The target is a ricin B lectin domain-containing protein from the mushroom family Agaricaceae; the sequence shown may be just one domain of it. The binding site is made mostly of loops, together with parts of several strands.

Target sequence: MLFRTSLHFIATALSAVAASPAAHGRPHKLAPGLYRINNHAAGTWARNTPGPGHQGPWRSMIIMTTDAITGYQVWNISHYEEGYMIRNHGSGNLAFSTGHEGNLVEGFSDSLTKWYIEPAGGDSYKIQYPNRDLVWTLANVDDFWKTVALEPAQGTDSQLFQFTY

Starting design, a helical minibinder of 82 residues: MLKEILKLILKITKDNPEEFKEELKIVLKLIPKKKDESLLDEIFEFMDSLSPEEGEKFYDVLAEFMVDRRDDRRRRRRRRRR

The predicted pose of the binder on its target:
Amino acid sequence: MLFRTSLHFIATALSAVAASPAAHGRPHKLAPGLYRINNHAAGTWARNTPGPGHQGPWRSMIIMTTDAITGYQVWNISHYEEGYMIRNHGSGNLAFSTGHEGNLVEGFSDSLTKWYIEPAGGDSYKIQYPNRDLVWTLANVDDFWKTVALEPAQGTDSQLFQFTY
Amino acid sequence: MLKEILKLILKITKDNPEEFKEELKIVLKLIPKKKDESLLDEIFEFMDSLSPEEGEKFYDVLAEFMVDRRDDRRRRRRRRRR
């Protein structure tokens, strides 16, 4: 239990919002914290690495992978205005999109998107672009290149995500 | 192996952006859909070796390729639903 005790010291706001999502009760707003982001349809985890050249472009790839846990699969979810910002813990990049249908969700070093993370049944969430019916969708479920794109919300498994430690 | 192929493409097409794009797309298309995800580490290592300018060009091609693969799959699904 030592690790959990230390986490309580660091995350005063986390202890206040660390109420567990009820497994069979009312859906809970996602508490800020460090998570891995899993996609329901494929059981894959969001990964972002730094852009080319280490101090490289403001743009970088987000890929859903089954690889072993790395720092590039850990995301810092924090409040931003009435929504959330989603920052990769390993890369420091922010999940970003300009909010058009079909756009990839990408990692940017200097641009953020305010994401709405809403309970979507069970332990799942949808991740929505502000003021548009566009949500994170696992594209190419059967492909090596498993990207995340913004698509109209349809409640499919490819649009459902879990946030876990 | 993939990293060395990508380095070769970059070298032989350095003054021809269209040839770079076409050669890179051919190599990316040859990666099997169910291939071992360890190839991602090779791709990331290659990208780390690039200058910011080279990296931006490479990523633009890669992003376009990934979108095109998704769009091709959707076109096939729409046809089947008619």

Every structure and binding verdict here comes from computation, with no experimental data behind it. Each step applies a set of swaps to the binder and compares the result with the current lead, the best design up to that point.

## Step 1: Positions 37 and 40

Binder Glu37 rests on target Thr65 and Thr66, hydrogen-bonding to Thr66 and the backbone of Asp67, whose negative charge lies close by. Binder Leu40 lies against target Thr65 and Phe144. What is predicted for binding with Glu37 to Phe and Leu40 to Lys?

Decline. The variant has no reliable modelled pose, and the starting design stays. Phenylalanine cannot make glutamate's side-chain hydrogen bonds, and lysine brings charge beside an aromatic ring; either could matter.

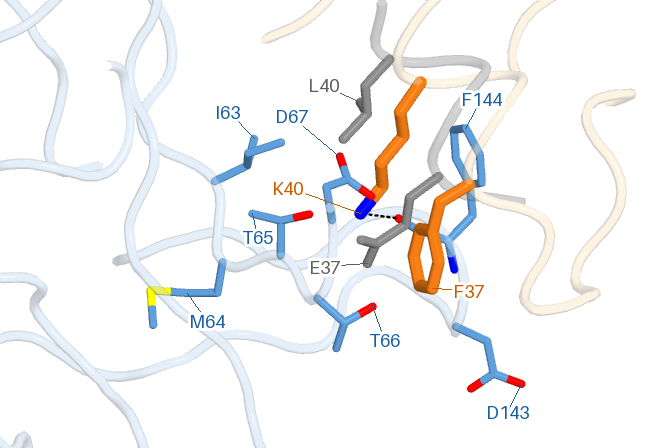
Glu37 to Phe and Leu40 to Lys near target Thr65, Thr66, Asp67 and Phe144, with old side chains gray, new ones orange and target residues blue. Dashes in these pictures mark polar contacts in a single prediction; only those that persist from model to model count as bonds in the text.

## Step 2: Positions 44 and 70

Binder Phe44 sits against target Arg47, Thr49 and Met61. Binder Arg70 touches target Gly102 and Ala139 and hydrogen-bonds to the Gly102 backbone. What is the expected effect of Phe44 to Trp with Arg70 to Leu?

They are expected to diminish binding, so both are dropped. With the binder's placement uncertain, we can only suggest that tryptophan is too bulky or that leucine forfeits a useful polar contact.

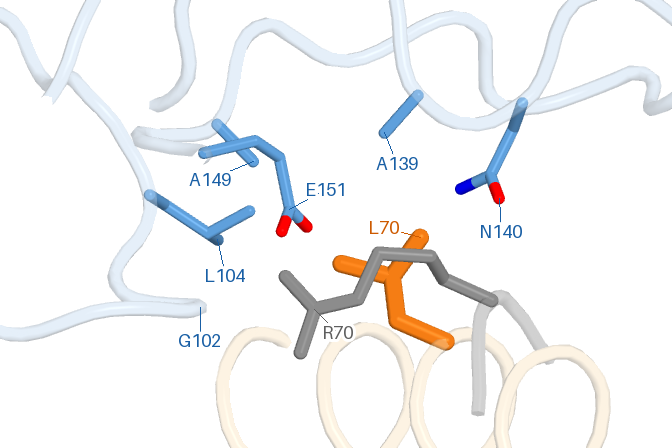
Arg70 to Leu near target Gly102, Leu104, Ala139 and Glu151.

## Step 3: Positions 48 and 67

Binder Asp48 grazes target Gly51, Gly53 and His54, while binder Val67 leans on target Leu104. Could Asp48 to Glu and Val67 to Ile weaken the interaction?

Unlikely; predicted binding stays similar, and the current lead is kept. Glu48 only skims the target around Pro50, and Ile67 still meets Leu104. Each swap adds one carbon, apparently too little to reach anything useful.

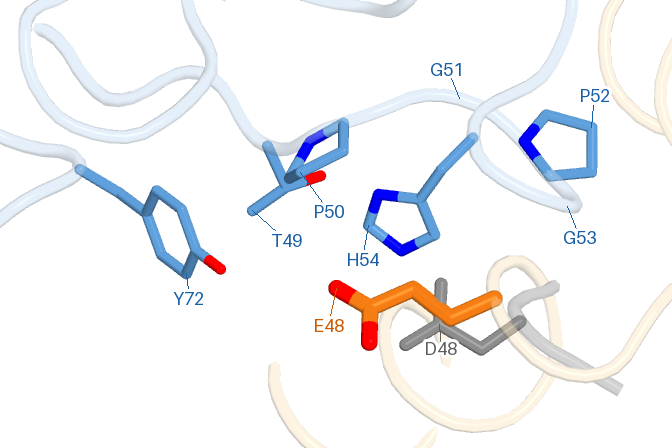
Asp48 to Glu beside the target stretch from Thr49 to His54.

## Step 4: Positions 40 and 70

Binder Leu40 contacts target Thr65 and Phe144, and binder Arg70 bonds to the target's Gly102 backbone. True or false: Leu40 to Met with Arg70 to Lys would outperform the current lead?

False; it is predicted to underperform and is set aside. No dependable pose emerges. Both swaps preserve general character, so shape or hydrogen-bond geometry may matter at one of these positions.

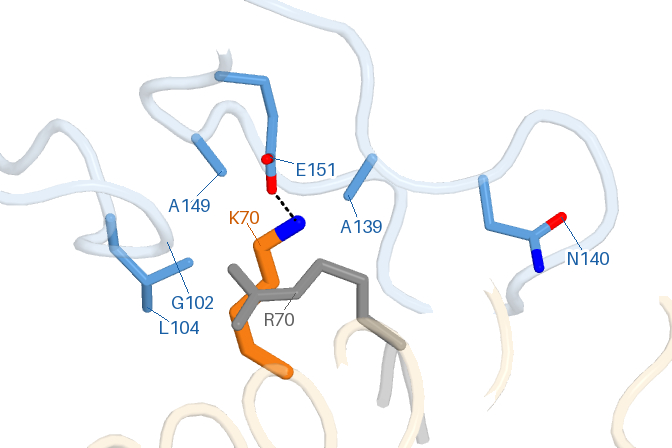
Arg70 to Lys near target Gly102, Ala139 and Glu151.

## Step 5: Positions 59 and 74

Binder Tyr59 covers target Arg59, Ser60 and Met61 and hydrogen-bonds to Glu106. Binder Arg74 forms a salt bridge with target Glu151. Is binding worse or better with Tyr59 to Ser and Arg74 to His?

Far worse, by prediction, and neither is kept. The complex cannot be modelled with confidence. Serine offers little packing surface and histidine is short and mostly uncharged, so this design may lose support in two places at once.

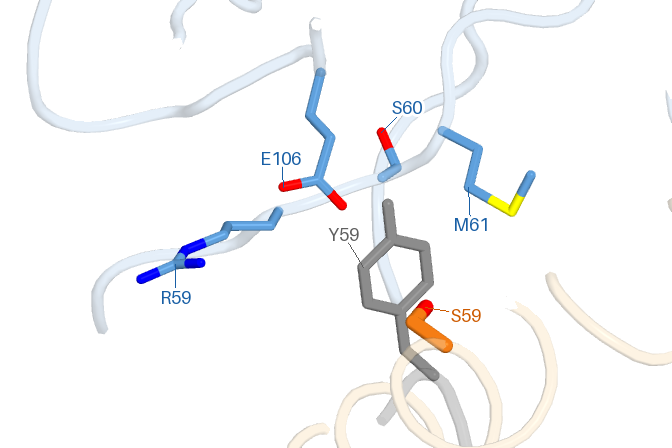
Tyr59 to Ser near target Arg59, Ser60, Met61 and Glu106.

## Step 6: Positions 39 and 59

Binder Leu39 touches target Phe144, and binder Tyr59 spans target Arg59 to Met61. Briefly: Leu39 to Gly plus Tyr59 to Asn, and binding?

The pair impairs predicted binding and is discarded, with no clear pose to inspect. Glycine removes a hydrophobic contact and tends to loosen helices, which could explain the result whatever asparagine does.

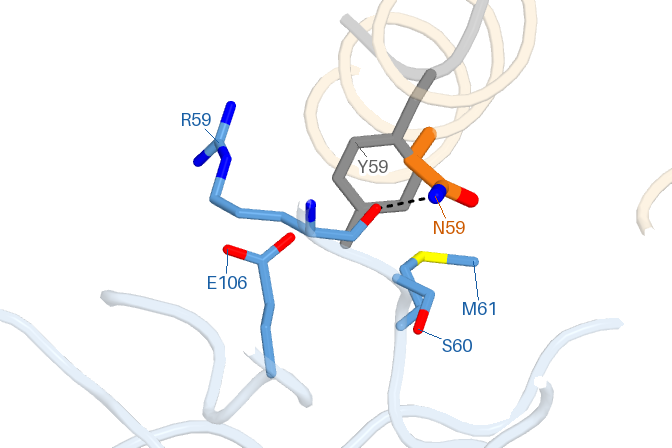
Tyr59 to Asn near target Arg59, Met61 and Glu106.

## Step 7: Positions 60 and 74

Binder Asp60 makes a salt bridge with target Arg59, as binder Arg74 does with target Glu151. Which verdict describes predicted binding after Asp60 to Gln and Arg74 to Tyr?

Decline. The current lead stands, and the variant's position on the target is unresolved. Both replacements are neutral, so lost charge pairing is a plausible cause.

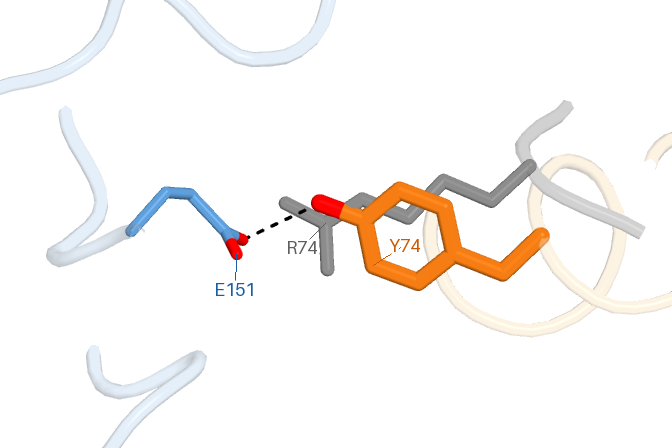
Arg74 to Tyr near target Glu151.

## Step 8: Positions 43 and 78

Binder Ile43 rests against target Trp145, while binder Arg78 has no lasting contact. What should we expect from Ile43 to Val with Arg78 to Pro?

Essentially no effect on predicted binding, so neither is adopted. Val43 still reaches Trp145. Proline disrupts helices, but Pro78 lies near the binder's end and makes no steady target contact, which probably limits its influence.

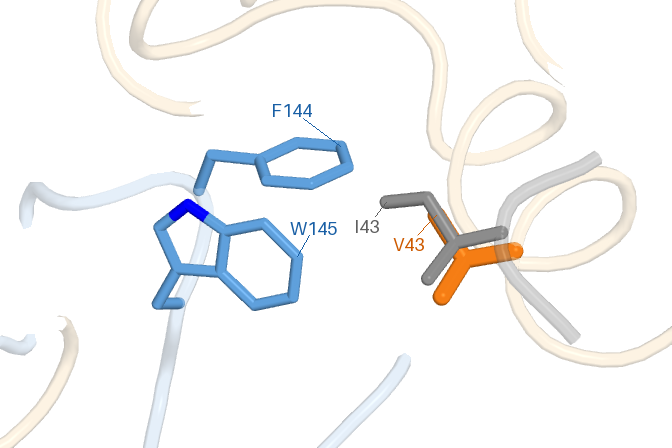
Ile43 to Val near target Phe144 and Trp145.

## Step 9: Positions 40 and 59

Binder Leu40 adjoins target Thr65 and Phe144, and binder Tyr59 hydrogen-bonds to target Glu106. Could Leu40 to Glu and Tyr59 to Phe weaken the interaction?

Yes, they are predicted to weaken it and are left behind. The modelled placement is unreliable. A negative charge beside Phe144 may be costly, as may the loss of tyrosine's hydroxyl in this design.

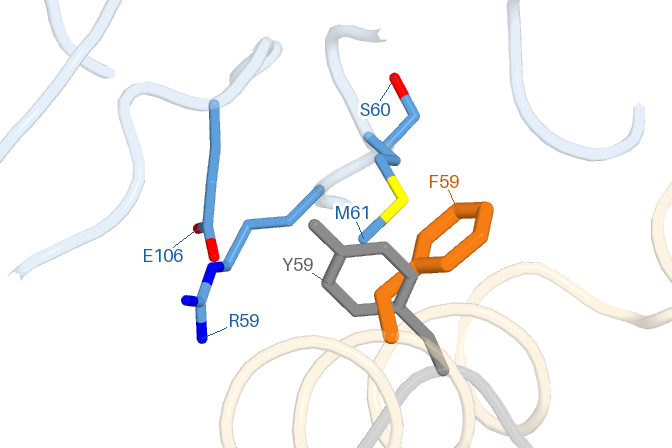
Tyr59 to Phe near target Ser60, Met61 and Glu106.

## Step 10: Positions 70 and 73

Binder Arg70 lies on target Gly102 and Ala139, while binder Arg73 just brushes target Asn140. True or false: Arg70 to Glu with Arg73 to Gln would beat the current lead?

False; it is expected to bind less well and is not kept. No trustworthy pose results, but Glu70 would sit near target Glu151, so repulsion is a reasonable guess.

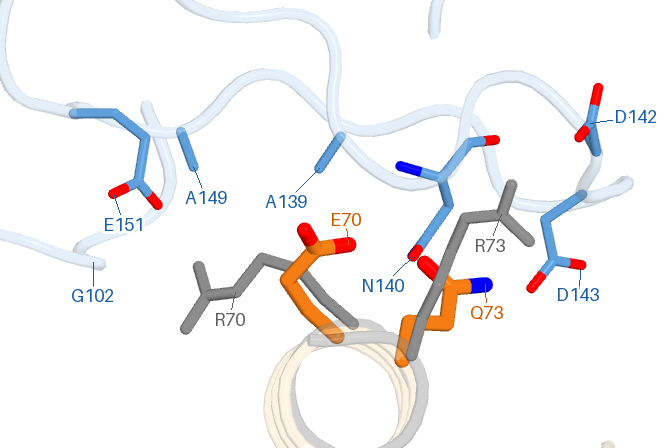
Arg70 to Glu and Arg73 to Gln, laid onto the earlier design's pose, near target Gly102, Asn140, Asp143 and Glu151.

## Step 11: Positions 66 and 67

Binder Met66 nestles against target Met61, Trp145 and Thr147, and binder Val67 against target Leu104. Is binding worse or better with Met66 to Leu and Val67 to Tyr?

Better, as predicted, and this variant becomes the current lead. Leu66 keeps methionine's partners and adds target Leu104. Tyr67 packs against target Asn103 and Leu104 and hydrogen-bonds to Glu106 and the Leu104 backbone. Tyrosine reaches polar groups that valine and isoleucine cannot bond with, a likely benefit, though leucine may share the credit.

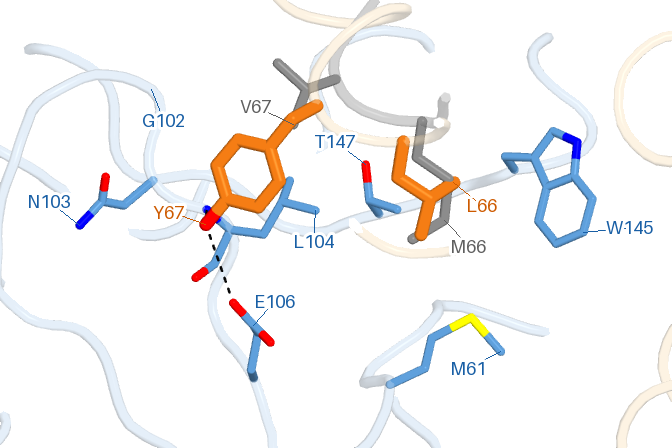
Met66 to Leu and Val67 to Tyr among target Met61, Leu104, Glu106 and Trp145.

## Step 12: Positions 65 and 73

Binder Phe65 lies against target Trp145, and binder Arg73 now rests on target Asn140. In brief: Phe65 to Tyr plus Arg73 to Tyr, and binding?

The pair improves predicted binding and is carried forward. Tyr65 keeps the packing on Trp145 and adds a hydrogen bond to it. Tyr73 covers target Ala139 and Asn140 and bonds to the Ala139 backbone. A ring tipped with a hydroxyl seems to suit these spots, which offer both surface and polar partners, but the contributions cannot be separated.

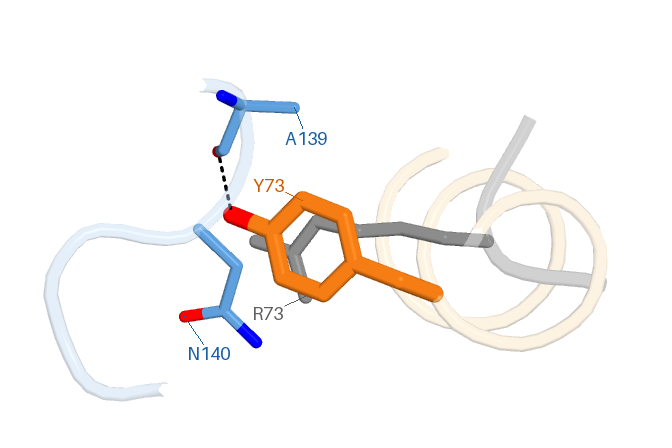
Arg73 to Tyr beside target Ala139 and Asn140.

## Step 13: Positions 32, 52, 56 and 59

Binder Pro32 contacts target Phe144, while binder Pro52 and Glu56 skim target Gln55 and Trp58, respectively. Binder Tyr59 hydrogen-bonds to target Glu106 and the Ser60 backbone. What is predicted for Pro32 to Tyr, Pro52 to Ile, Glu56 to Trp and Tyr59 to Phe?

Decline, and a large one; all four are dropped. No pose is convincing. Added bulk, altered backbone preferences and the missing hydroxyl are all possible causes.

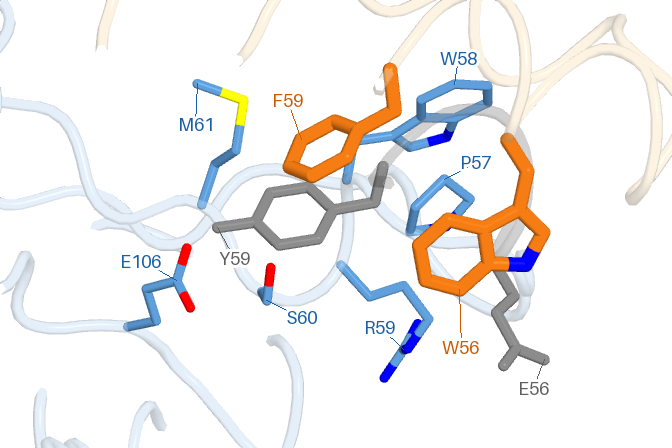
Tyr59 to Phe and Glu56 to Trp near target Trp58, Arg59, Ser60 and Glu106.

## Step 14: Positions 36 and 70

Binder Asp36, in a loop, grazes target Phe144. Binder Arg70 now touches target Gly102 and Ala149 and forms a salt bridge with Glu151. What is the expected effect of Asp36 to Ser with Arg70 to Tyr?

They are expected to diminish binding, so the current lead remains. Ser36 still only grazes Phe144. Tyr70 adds packing on target Leu104 and Ala139 and trades the salt bridge for a hydrogen bond. Elsewhere, binder Ile43 gains target Phe144, but binder Ile31, Pro32 and Asp41 lose their hold on target Trp145, Phe144 and Arg47, respectively. Those losses may outweigh the gains.

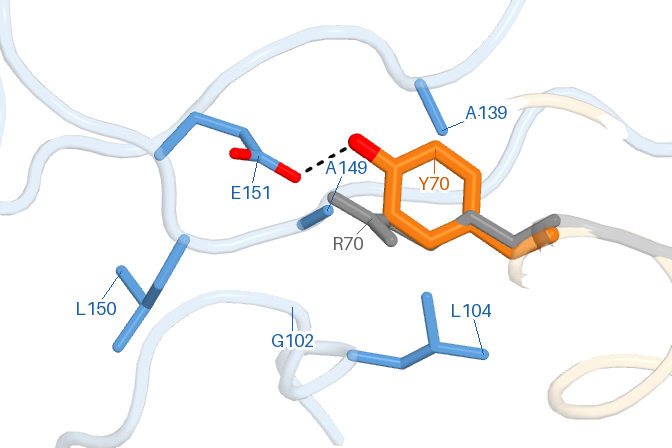
Arg70 to Tyr among target Gly102, Leu104, Ala139, Ala149 and Glu151.

## Step 15: Positions 32, 40, 62 and 70

Binder Pro32 meets target Phe144, binder Leu40 meets target Phe144 and Trp145, and binder Leu62 meets target Met61 and Trp145. Binder Arg70 pairs with target Glu151. Could Pro32 to Ala, Leu40 to Gln, Leu62 to Phe and Arg70 to Tyr weaken the interaction?

Unlikely; they are predicted to strengthen it, and all four enter the current lead. Ala32 and Gln40 keep their aromatic partners, Phe62 bridges target Thr49 and Trp145, and Tyr70 sits much as in step 14. Binder Leu28 gains a backbone hydrogen bond with Trp145, and binder Lys35 and Glu37 close in on Phe144, although binder Tyr65 loses its hydrogen bond to Trp145.

Since Tyr70 appears in both a gain and a loss, its companions evidently matter, perhaps by improving the fit around the target's two aromatic residues.

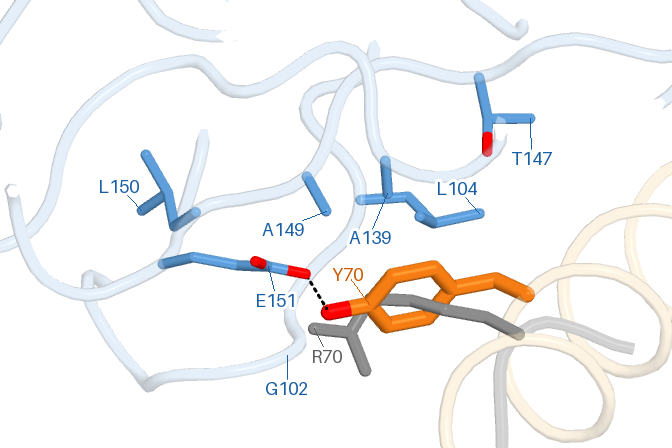
Arg70 to Tyr near target Gly102, Leu104, Ala149 and Glu151.

## Step 16: Positions 46 and 59

Binder Phe46 has no stable target contact. Binder Tyr59 now covers target Gly51, Pro52 and Arg59 to Met61, bonding to the Met61 backbone. True or false: Phe46 to Trp with Tyr59 to Ser would outperform the current lead?

False; the two are predicted to tie, and the current lead stays. Trp46 makes no steady contact either, and Ser59 only brushes target Arg59. The contacts do not explain why so much packing can go. Perhaps this interface has enough support elsewhere, or Arg74 to His drove the loss in step 5.

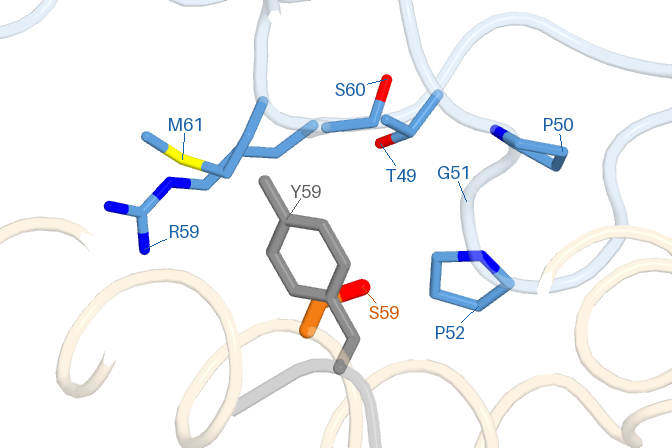
Tyr59 to Ser near target Gly51, Pro52, Arg59 and Met61.

## Step 17: Positions 59 and 67

Binder Tyr59 lies across target Gly51, Pro52 and Arg59 to Met61. Binder Tyr67 touches target Met61 and Leu104 and hydrogen-bonds to Glu106. Is binding worse or better with Tyr59 to Asn and Tyr67 to Phe?

Neither; predicted binding is about unchanged, and the swaps are not taken up. Asn59 meets target Pro50, while Phe67 rests on target Arg59 and Leu104. Binder Gln40 gains a hydrogen bond to the target's Phe144 backbone as binder Leu28 lets go of Trp145. The ring at 67 may matter more than its hydroxyl here.

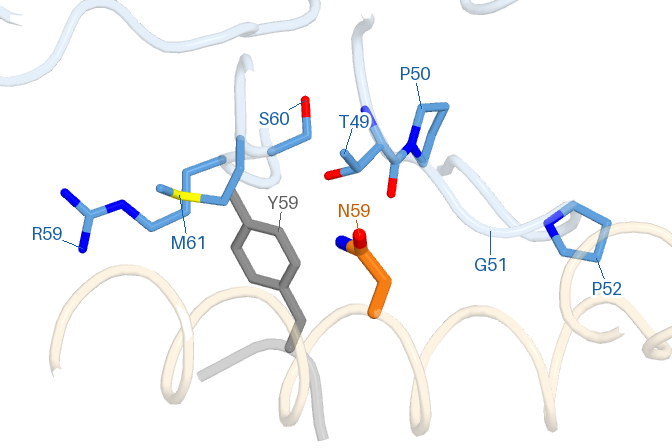
Tyr59 to Asn near target Pro50, Arg59 and Met61.

## Step 18: Positions 28 and 70

Binder Leu28 packs against target Trp145 and shares a backbone hydrogen bond with it. Binder Tyr70 covers target Gly102, Leu104, Ala139 and Ala149 and bonds to Glu151. Briefly: Leu28 to His plus Tyr70 to Arg, and binding?

The pair greatly impairs predicted binding and is rejected. His28 still touches and hydrogen-bonds to Trp145. Arg70 keeps Gly102 and Leu104 and bonds to the Gly102 backbone, but loses Ala139, Ala149 and Glu151. Binder Lys35 and Glu37 also leave target Phe144. Arginine served in earlier leads, so the more polar residue at 28 may bear part of the blame.

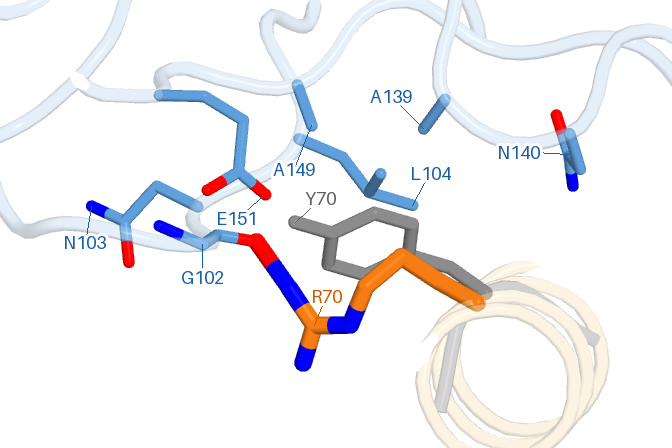
Tyr70 to Arg near target Gly102, Leu104, Ala139 and Glu151.

## The final design

The best design overall comes from step 15 and carries the swaps of steps 11, 12 and 15. It is predicted to bind far better than the start, with a confidently modelled interface.

Final sequence: MLKEILKLILKITKDNPEEFKEELKIVLKLIAKKKDESLQDEIFEFMDSLSPEEGEKFYDVFAEYLYDRYDDYRRRRRRRRR

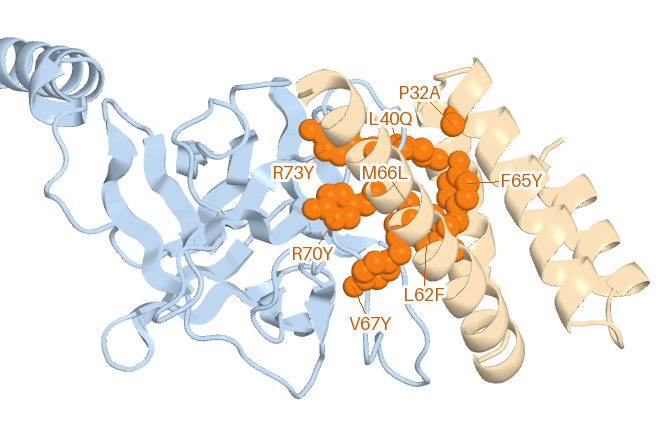
The whole final complex, with the target pale blue, the binder pale orange and side chains that differ from the start as orange spheres.

The predictions favor a binder that surrounds target Phe144 and Trp145. Binder Leu28, Ile31, Ala32 and Gln40 supply compact or uncharged side chains there, joined by Phe62, Tyr65 and Leu66. Nearby, binder Glu37 hydrogen-bonds to target Thr66, and binder Phe44 packs against target Arg47, Thr49, Pro50 and Ile63.

Along the binder's last helix, the predictions favor aromatic rings: at 67 against target Leu104, and as tyrosines at 70 and 73, bonding to target Glu151 and the Ala139 backbone. Tyr70 appears favorable only with suitable companions. Positive charge also suits this end, where binder Arg76 and Arg77 pair with target Asp143 and Glu151. Binder position 59 tolerates smaller residues in the final design despite its broad contact.

The predictions lean against charge at binder position 40, glycine at 39, histidine at 28, removing Arg74, and leucine, lysine or glutamate at 70. Each was tried alongside another swap, so these cautions remain inferences.